# Shaping an antibody against H-NS/stpA-binding protein 2

The target is H-NS/stpA-binding protein 2 from Shimwellia, a small bacterial protein. The site spans several helices and their neighbouring loops, mixing hydrophobic side chains, charged groups and exposed backbone.

Target sequence: MLMTVLDYILKFRKINNLESLEKLFDHLNYSLTDSAEIINMYRAADHRRAELVSGGKLFDPGQVPKTIWRFVQ

Starting antibody Fv: VH: QVQLVQSGAEVKKPGSSVKVSCKASGGSFSRSYFSWVRQAPGQGLEWMGGIFPIYGRANYAQKFQGRVTITADESTSTAYMELSSLRSEDTAVYYCARAQAPGLGGIGLESSGFDIWGQGTTVTVSS VL: QSALTQPASVSASPGQSITISCTGTSSNIGAFPYVSWYQQHPGKAPKLLIFDDDDRASGVSHRFSGSKSGNTASLTISGLQAEDEADYYCSSYDQYKPFVFGTGTKVTVL

Folding the sequences together gives this model.
């Protein structure tokens, strides 16, 4: 019953600023134990960071424009 | 200019452990993903696990969970893989490889490519 | 379930084109735009050719191209040359096994 990348994207989309996102990320990074789920969470966190630096624009999974990544810190 | 240089070949007895090092130069160590991939003689590539040094958390393929430990030392820009309880079927070339992080701030596995590989370390397990 | 399926071997004459298939599932190739292709000569480390399904790595000849349809990715080598004789591996992210490699394809130049 592993949460997928999309499941984590939807979880992170409840958060609308980078500071709160990083707090949830840090909590999950501490508490999760399954390797695949941790990687899925990492992928989703990057995705949401990209959305937030794009003024909150939503992207489908795998559809973040490559030029956006230079703004993700 | 980015290079990954691995420790030398090892001959080990069954039941022992091996620890292979992978020293990175010419790049951001902490924001790269370092993976370990092995290749038994005449066989294909097999992903073992990896680590993001900035987070200090390793991830492992299920097959190796419990036998492999992957670590990173940021002060020396070196990743390590230790495989315990060795058997003859663990005889292989062990590679470290780096996944390119997207942009300056990307952490992730958004890029699917391992663009830099170490030279490989031959580990021979013989009784 | 731990490997993407590739043909064991493919051969052709110099100057011809070949296509290597890489078949996965909806949990890997079908789920992510992150197929990579690697070339490996005997005794050498793998070399990245293609990433993100169809992006060519730096310094890689335009004779190499990647494509994907559904759960199957393809590597096409046009204008086959002697130095293209090597083993080729695909890889993809996977939702449950973070990375999976293909079974490998030996390319022989006749």
């Amino acid at each position: 019953m592993l949460m997928t990348v999309l499941d984590y994207i939807l979880k992170f989309r409840k958060i609308n600023n980078l500071e709160s996102l990083e707090k949830l990320f840090d909590h999950l990074n501490y508490s999760l134990t399954d390797s695949a789920e941790i990687i899925n969470m990492y992928r989703a966190a990057d995705h949401r960071r990209a959305e937030l630096v794009s003024g909150g624009k939503l992207f489908d999974p795998g559809q973040v424009p490559k030029t956006i990544w230079r703004f993700v810190q | 200019q980015v290079q990954l240089v691995q420790s030398g070949a090892e001959v080990k007895k069954p039941g022992s452990s091996v620890k292979v090092s992978c020293k990175a130069s010419g790049g951001s160590f902490s924001r790269s993903y370092f993976s370990w991939v092995r290749q038994a003689p005449g066989q294909g590539l097999e992903w073992m696990g990896g680590i993001f040094p900035i987070y200090g958390r390793a991830n492992y393929a299920q097959k190796f969970q419990g036998r492999v430990t992957i670590t990173a030392d940021e002060s020396t820009s070196t990743a390590y893989m230790e495989l315990s309880s060795l058997r003859s079927e663990d005889t292989a070339v062990y590679y470290c490889a780096r996944a390119q992080a997207p942009g300056l701030g990307g952490i992730g596995l958004e890029s699917s490519g391992f663009d830099i590989w170490g030279q490989g370390t031959t580990v021979t397990v013989s009784s | 379930q731990s490997a993407l399926t590739q043909p064991a071997s493919v051969s052709a004459s110099p100057g011809q084109s070949i296509t290597i298939s890489c078949t996965g599932t909806s949990s890997n190739i079908g789920a992510f735009p992150y197929v990579s292709w690697y070339q490996q000569h005997p005794g050498k480390a793998p070399k990245l050719l293609i990433f993100d399904d169809d992006d060519r790595a730096s310094g890689v000849s335009h004779r190499f191209s990647g494509s994907k349809s559904g759960n199957t990715a393809s590597l096409t080598i046009s204008g086959l040359q002697a130095e293209d004789e090597a083993d080729y591996y695909c890889s993809s992210y996977d939702q449950y096994k973070p990375f999976v490699f293909g079974t490998g394809t030996k390319v022989t130049v006749l």

Binder residues are marked HC (heavy chain) or LC (light chain), and unmarked residues belong to the target. Numbering is sequential along each chain rather than following an antibody scheme. All structures and effects on binding here are computed predictions, not measurements. Each variant is made from, and compared with, the best design so far, called the parent.

## Loops around Val5, Ile39 and Gly62

What happens with LC P33F + LC Q95D?

Prediction: The modelled interaction gets stronger, and both replacements are kept. LC Pro33 lay against Gly62, whereas LC Phe33 meets the hydrophobic Val5. LC Asp95 retains glutamine's contacts with Thr4 and Asn40 and adds a hydrogen bond to the Val5 backbone, a natural partner for a carboxylate. Either replacement could be responsible.

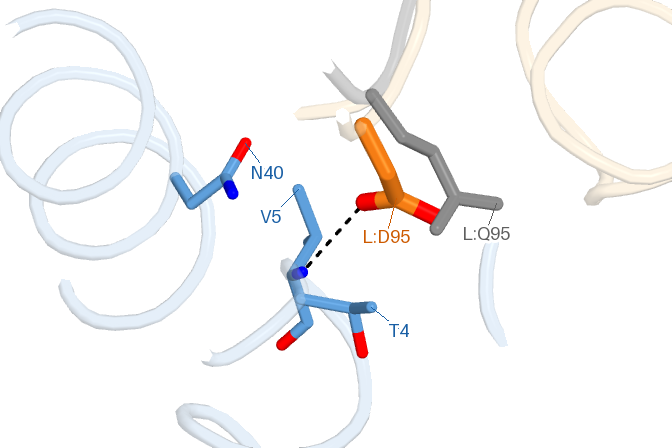
LC Q95D beside Thr4, Val5 and Asn40, with the old side chain gray, the new one orange and target residues blue. Here and below, any dashes link polar atoms that lie close in one sampled model; the text counts only contacts that most of the models share.

How does HC N59V + HC G105A fare?

Prediction: The modelled interaction becomes much stronger, making this the new parent. HC Asn59 touched only Ile39, while valine reaches Ser35, Ile38 and Ile39, plausibly a better match for this largely nonpolar patch. HC Gly105 only grazed Trp69 and Val72; alanine rests on Tyr42 and bonds through its backbone to Asp46. The pair prevails despite losing the salt bridge from LC Asp52 to Lys66.

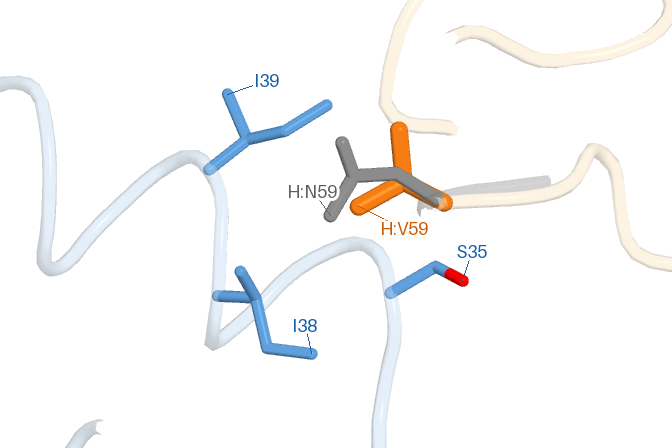
HC N59V with target Ser35, Ile38 and Ile39.

What follows from HC I107F + HC G113S + LC Y34H?

Prediction: A stronger modelled interaction carries all three forward. HC Phe107 gives up isoleucine's contact with Ile39, and its backbone hydrogen bond moves from Arg43 to Asp46. LC His34 keeps only tyrosine's bond to the Gly62 backbone, and HC position 113 has no lasting contact before or after. The benefit may be indirect, since HC Trp47 now meets Ile39 and HC Glu110 bonds to the Gly62 backbone.

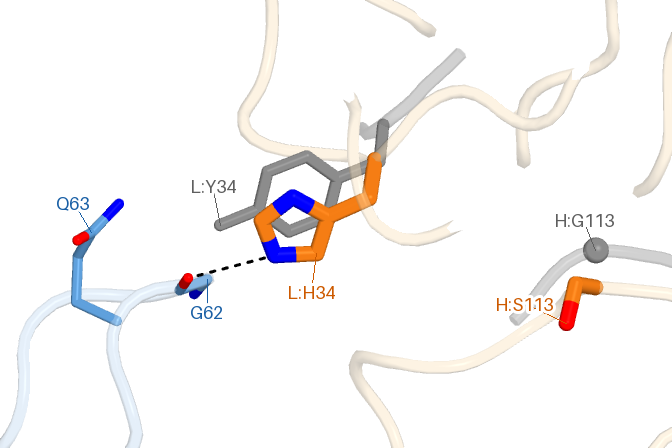
LC Y34H + HC G113S with target Gly62 and Gln63.

## The helical face at Tyr42 and Asp46

What does HC Y55W + LC P98F do?

Prediction: The modelled interaction gets much weaker, so the parent stays. HC Trp55 still lies against Phe25 and Tyr42 but loses a backbone hydrogen bond to Asn29. LC Phe98 touches Ala36 and Ile39, as proline did. The larger rings may fit awkwardly, though the contacts hardly explain so large a drop.

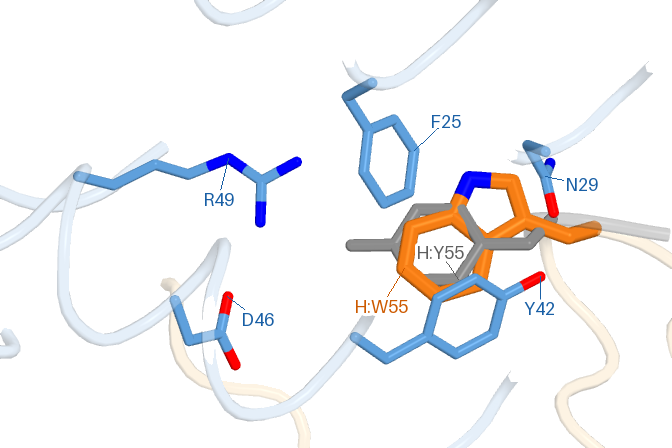
HC Y55W with target Phe25, Asn29 and Tyr42.

What about HC F52S + HC G108F?

Prediction: This pair greatly weakens the modelled interaction and is dropped. HC Phe52 covered Ile39 and Tyr42, which the small, polar serine no longer reaches. HC Phe108 leans on Tyr42 and Arg43 but lacks glycine's backbone bond to Asp46. Both lost aromatic packing and a less flexible loop could contribute.

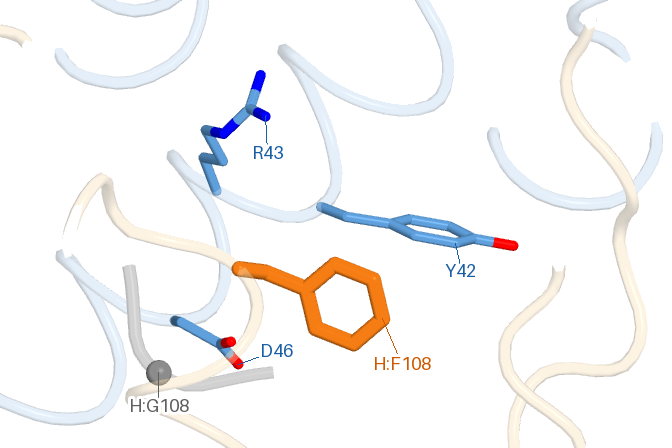
HC G108F near Tyr42, Arg43 and Asp46, with the old binder laid onto the new pose.

How does HC L104M + HC F107R + LC H34T compare?

Prediction: The modelled interaction is weaker, and the parent remains. None of the new residues holds a consistent target contact. HC Leu104 had only brushed Val72, but HC Phe107 had a backbone bond to Asp46, and LC His34 bonded to the Gly62 backbone. Threonine may be too short to reach it. HC Glu110 also loses its Gly62 bond.

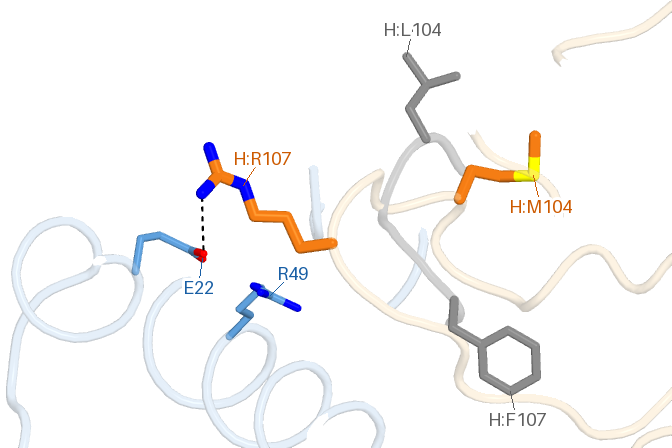
HC F107R + HC L104M with Glu22 and Arg49, the old binder overlaid on the new pose.

## From the Gly62 loop to the Ile39 patch

What comes of HC E110V + LC F33Y?

Prediction: The modelled interaction weakens, and neither replacement is kept. HC Glu110 bonded to the backbones of Gly62 and Gln63 and lay against Gly62, Val64 and Trp69. Valine, short and nonpolar, loses all of this. LC Tyr33 preserves the contacts with Val5 and Arg43, so the missing glutamate is the likelier cause.

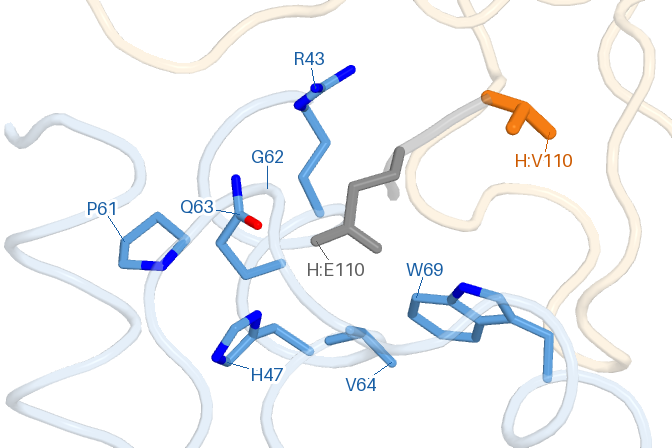
HC E110V with target Gly62, Gln63, Val64 and Trp69.

What is the effect of HC V59D + HC G108F + LC P98A?

Prediction: A weaker modelled interaction leaves the parent in place. HC Asp59 brings charge to the nonpolar patch and keeps only Ile39 of valine's partners. HC Phe108 again trades the Asp46 bond for contact with Tyr42 and Arg43, while LC Ala98 scarcely reaches Ala36 and Ile39. Each could carry a cost.

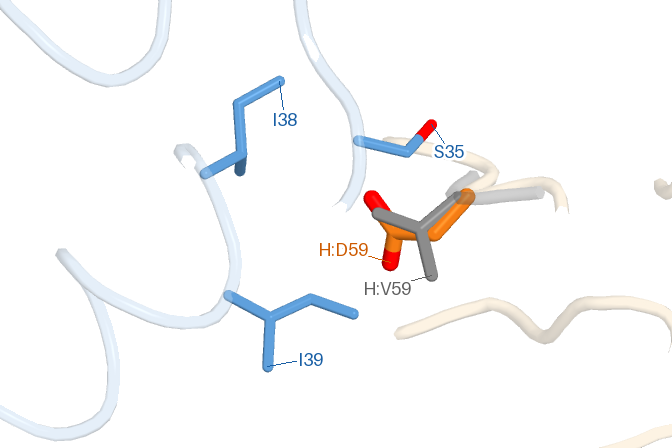
HC V59D with target Ser35, Ile38 and Ile39.

How does HC V59L + HC P102V + LC Y93Q turn out?

Prediction: The modelled interaction gets weaker, and the variant is set aside. HC Leu59 retains valine's partners, and HC Val102 stays on Trp69. LC Tyr93, however, spanned Val5, Ile39, Asn40 and Arg43 and hydrogen-bonded to Asn40, whereas glutamine engages only Arg43. Losing that broad ring is the most apparent explanation.

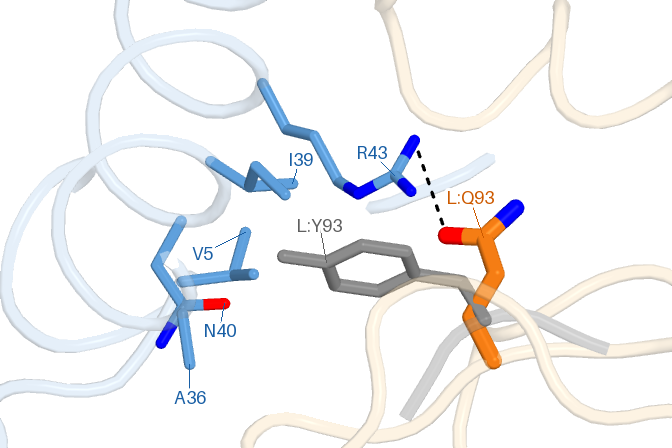
LC Y93Q with target Val5, Ile39, Asn40 and Arg43.

What happens with HC L109Y + LC D95Y + LC P98L?

Prediction: The modelled interaction is far weaker, so none is adopted. HC Tyr109 extends beyond leucine's partner Arg43 to His47, Pro61, Gly62 and Trp69, and LC Leu98 adds Ser35. Yet LC Tyr95 loses the hydrogen bonds to Val5 and Asn40, and LC His34 loses its Gly62 bond. Extra packing apparently cannot make up for these polar links.

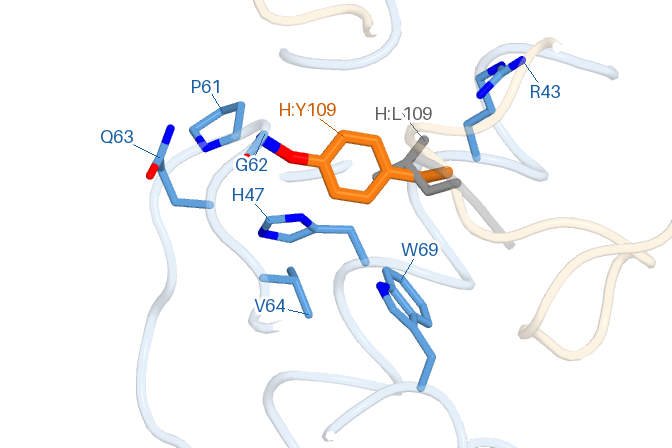
HC L109Y with target Arg43, His47, Pro61, Gly62 and Trp69.

What does HC R57V + HC L109V do?

Prediction: The modelled interaction is about the same, and the parent is retained. HC Arg57 bonded to the backbones of Asn29 and Leu32 and touched Asn29, Ile38 and Tyr42; valine keeps only Ile38. HC Val109 preserves the backbone bond to Arg43 while shifting its packing to Val5, His47 and Pro61. The effects may cancel, or both may be small.

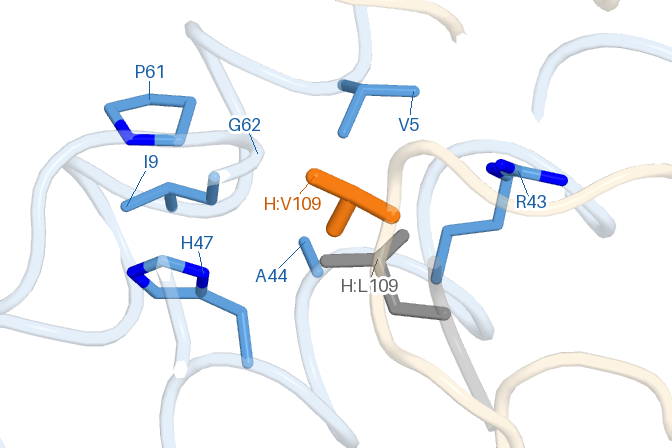
HC L109V with target Val5, Arg43, His47 and Pro61.

What about HC V59N + HC G108K + LC Y96L?

Prediction: The modelled interaction weakens sharply, and the parent stands. Restoring HC Asn59 forfeits Ser35 and Ile38. HC Lys108 touches Trp69 and moves its backbone bond from Asp46 to Arg43, possibly bringing like charges together. LC Tyr96 rested on Leu2 and Thr4, but leucine merely skims Leu2 and Ala36. These effects cannot be separated.

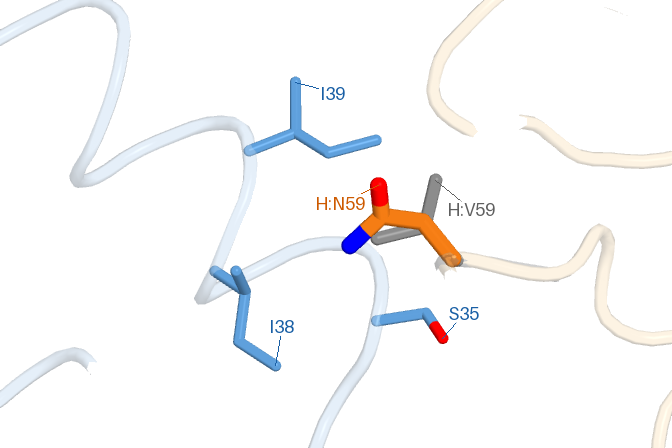
HC V59N with target Ser35, Ile38 and Ile39.

## The edges near Val5 and Phe25

How does LC F32W + LC P98I compare?

Prediction: Little changes in the modelled interaction, so the parent stays. LC Trp32 keeps Val5 and Pro61 and exchanges Leu6 for Gly62. LC Ile98 adds Ser35 to proline's contacts, while HC Trp47 and HC Val59 lose Ile39. Packing seems to be redistributed without net benefit.

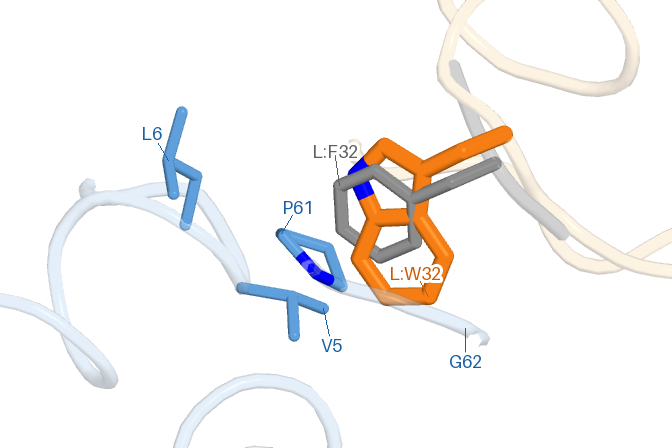
LC F32W with target Val5, Leu6, Pro61 and Gly62.

What follows from LC H34F + LC D95T?

Prediction: The pair gives a weaker modelled interaction and is not kept. LC Phe34 touches Gly62 but cannot form histidine's hydrogen bond. LC Thr95 holds Thr4 and Asn40 but loses aspartate's bond to Val5. Each removes a link to target backbone, which may explain the decline.

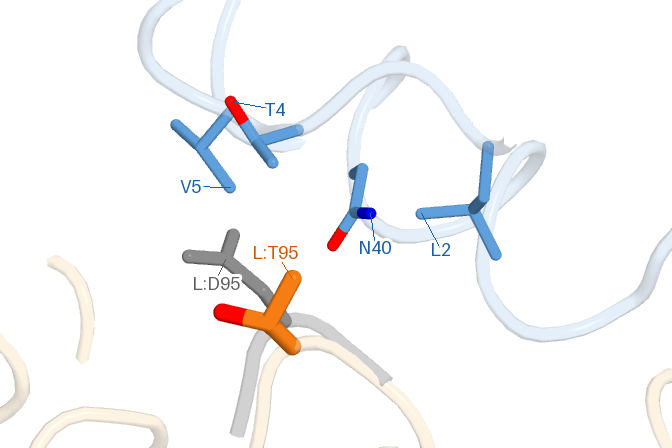
LC D95T with target Thr4, Val5 and Asn40.

What is the effect of HC E110Y + LC D95H?

Prediction: The modelled interaction becomes much weaker, and both are discarded. HC Tyr110 lies against Arg43 and Gly62 and bonds to His47, but lacks glutamate's bonds to Gly62 and Gln63. LC His95 touches Val5 without bonding to it, and LC His34 loses its Gly62 bond. Again, rings appear to be poor substitutes for carboxylates facing backbone.

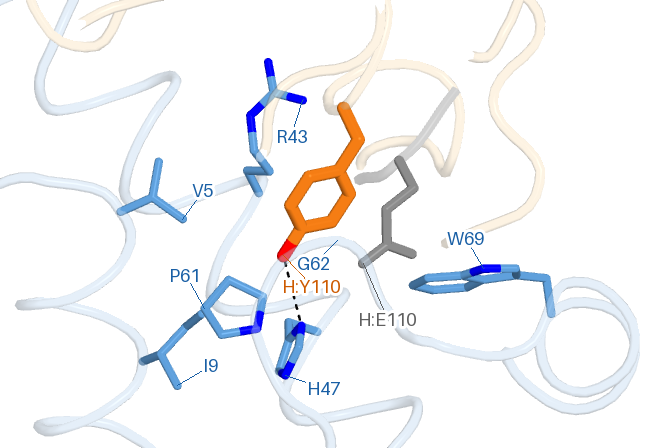
HC E110Y with target Arg43, His47, Gly62 and Trp69.

How does HC Y55F + HC F107Y fare?

Prediction: The modelled interaction is essentially unchanged, and the parent remains. HC Phe55 stays against Phe25 and Tyr42 without the backbone bond to Asn29. HC Tyr107 loses the Asp46 bond and only brushes Trp69, while HC Ser112 gains a bond to Arg43. Neither lost bond therefore looks sufficient to explain the earlier declines involving these positions.

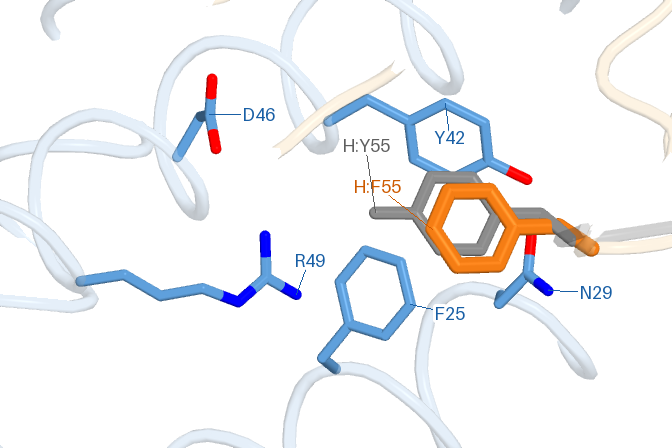
HC Y55F with target Phe25, Asn29 and Tyr42.

## The whole interface

The best design carries LC P33F + LC Y34H + LC Q95D + HC N59V + HC G105A + HC I107F + HC G113S. Its modelled interaction is much stronger than the starting design's, and its interface is predicted with confidence. In this model, HC Ala105 rests against Val72, and their backbones share a hydrogen bond.

Final antibody Fv: VH: QVQLVQSGAEVKKPGSSVKVSCKASGGSFSRSYFSWVRQAPGQGLEWMGGIFPIYGRAVYAQKFQGRVTITADESTSTAYMELSSLRSEDTAVYYCARAQAPGLAGFGLESSSFDIWGQGTTVTVSS VL: QSALTQPASVSASPGQSITISCTGTSSNIGAFFHVSWYQQHPGKAPKLLIFDDDDRASGVSHRFSGSKSGNTASLTISGLQAEDEADYYCSSYDDYKPFVFGTGTKVTVL

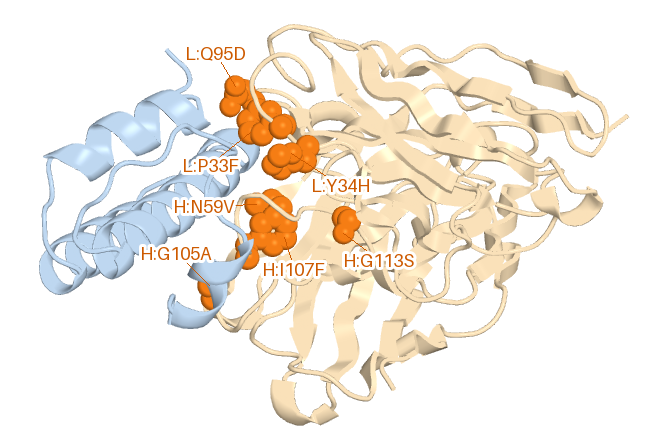
The final complex, with the target pale blue, the binder pale orange and side chains that differ from the start as orange spheres.

Because replacements always came in groups, preferences at single positions are inferences. On the helical face, the predictions favor hydrophobic cover: compact HC Val59 on Ile38 and Ile39, aromatic rings at HC positions 52 and 55 around Tyr42, and LC Tyr93 across Asn40 and Arg43. Rings at LC positions 32, 33 and 96 suit the target's N-terminal stretch.

Where target backbone is exposed, the predictions favor hydrogen-bonding side chains: LC Asp95 for Val5, HC Glu110 for Gly62 and Gln63, and LC His34 for Gly62. They also favor keeping HC Gly108, whose own backbone bonds to Asp46.

The predictions argue against polar residues at HC positions 52 and 59, bulk at HC position 108, and trading the hydrogen bonds of LC Asp95, HC Glu110 or LC His34 for extra packing.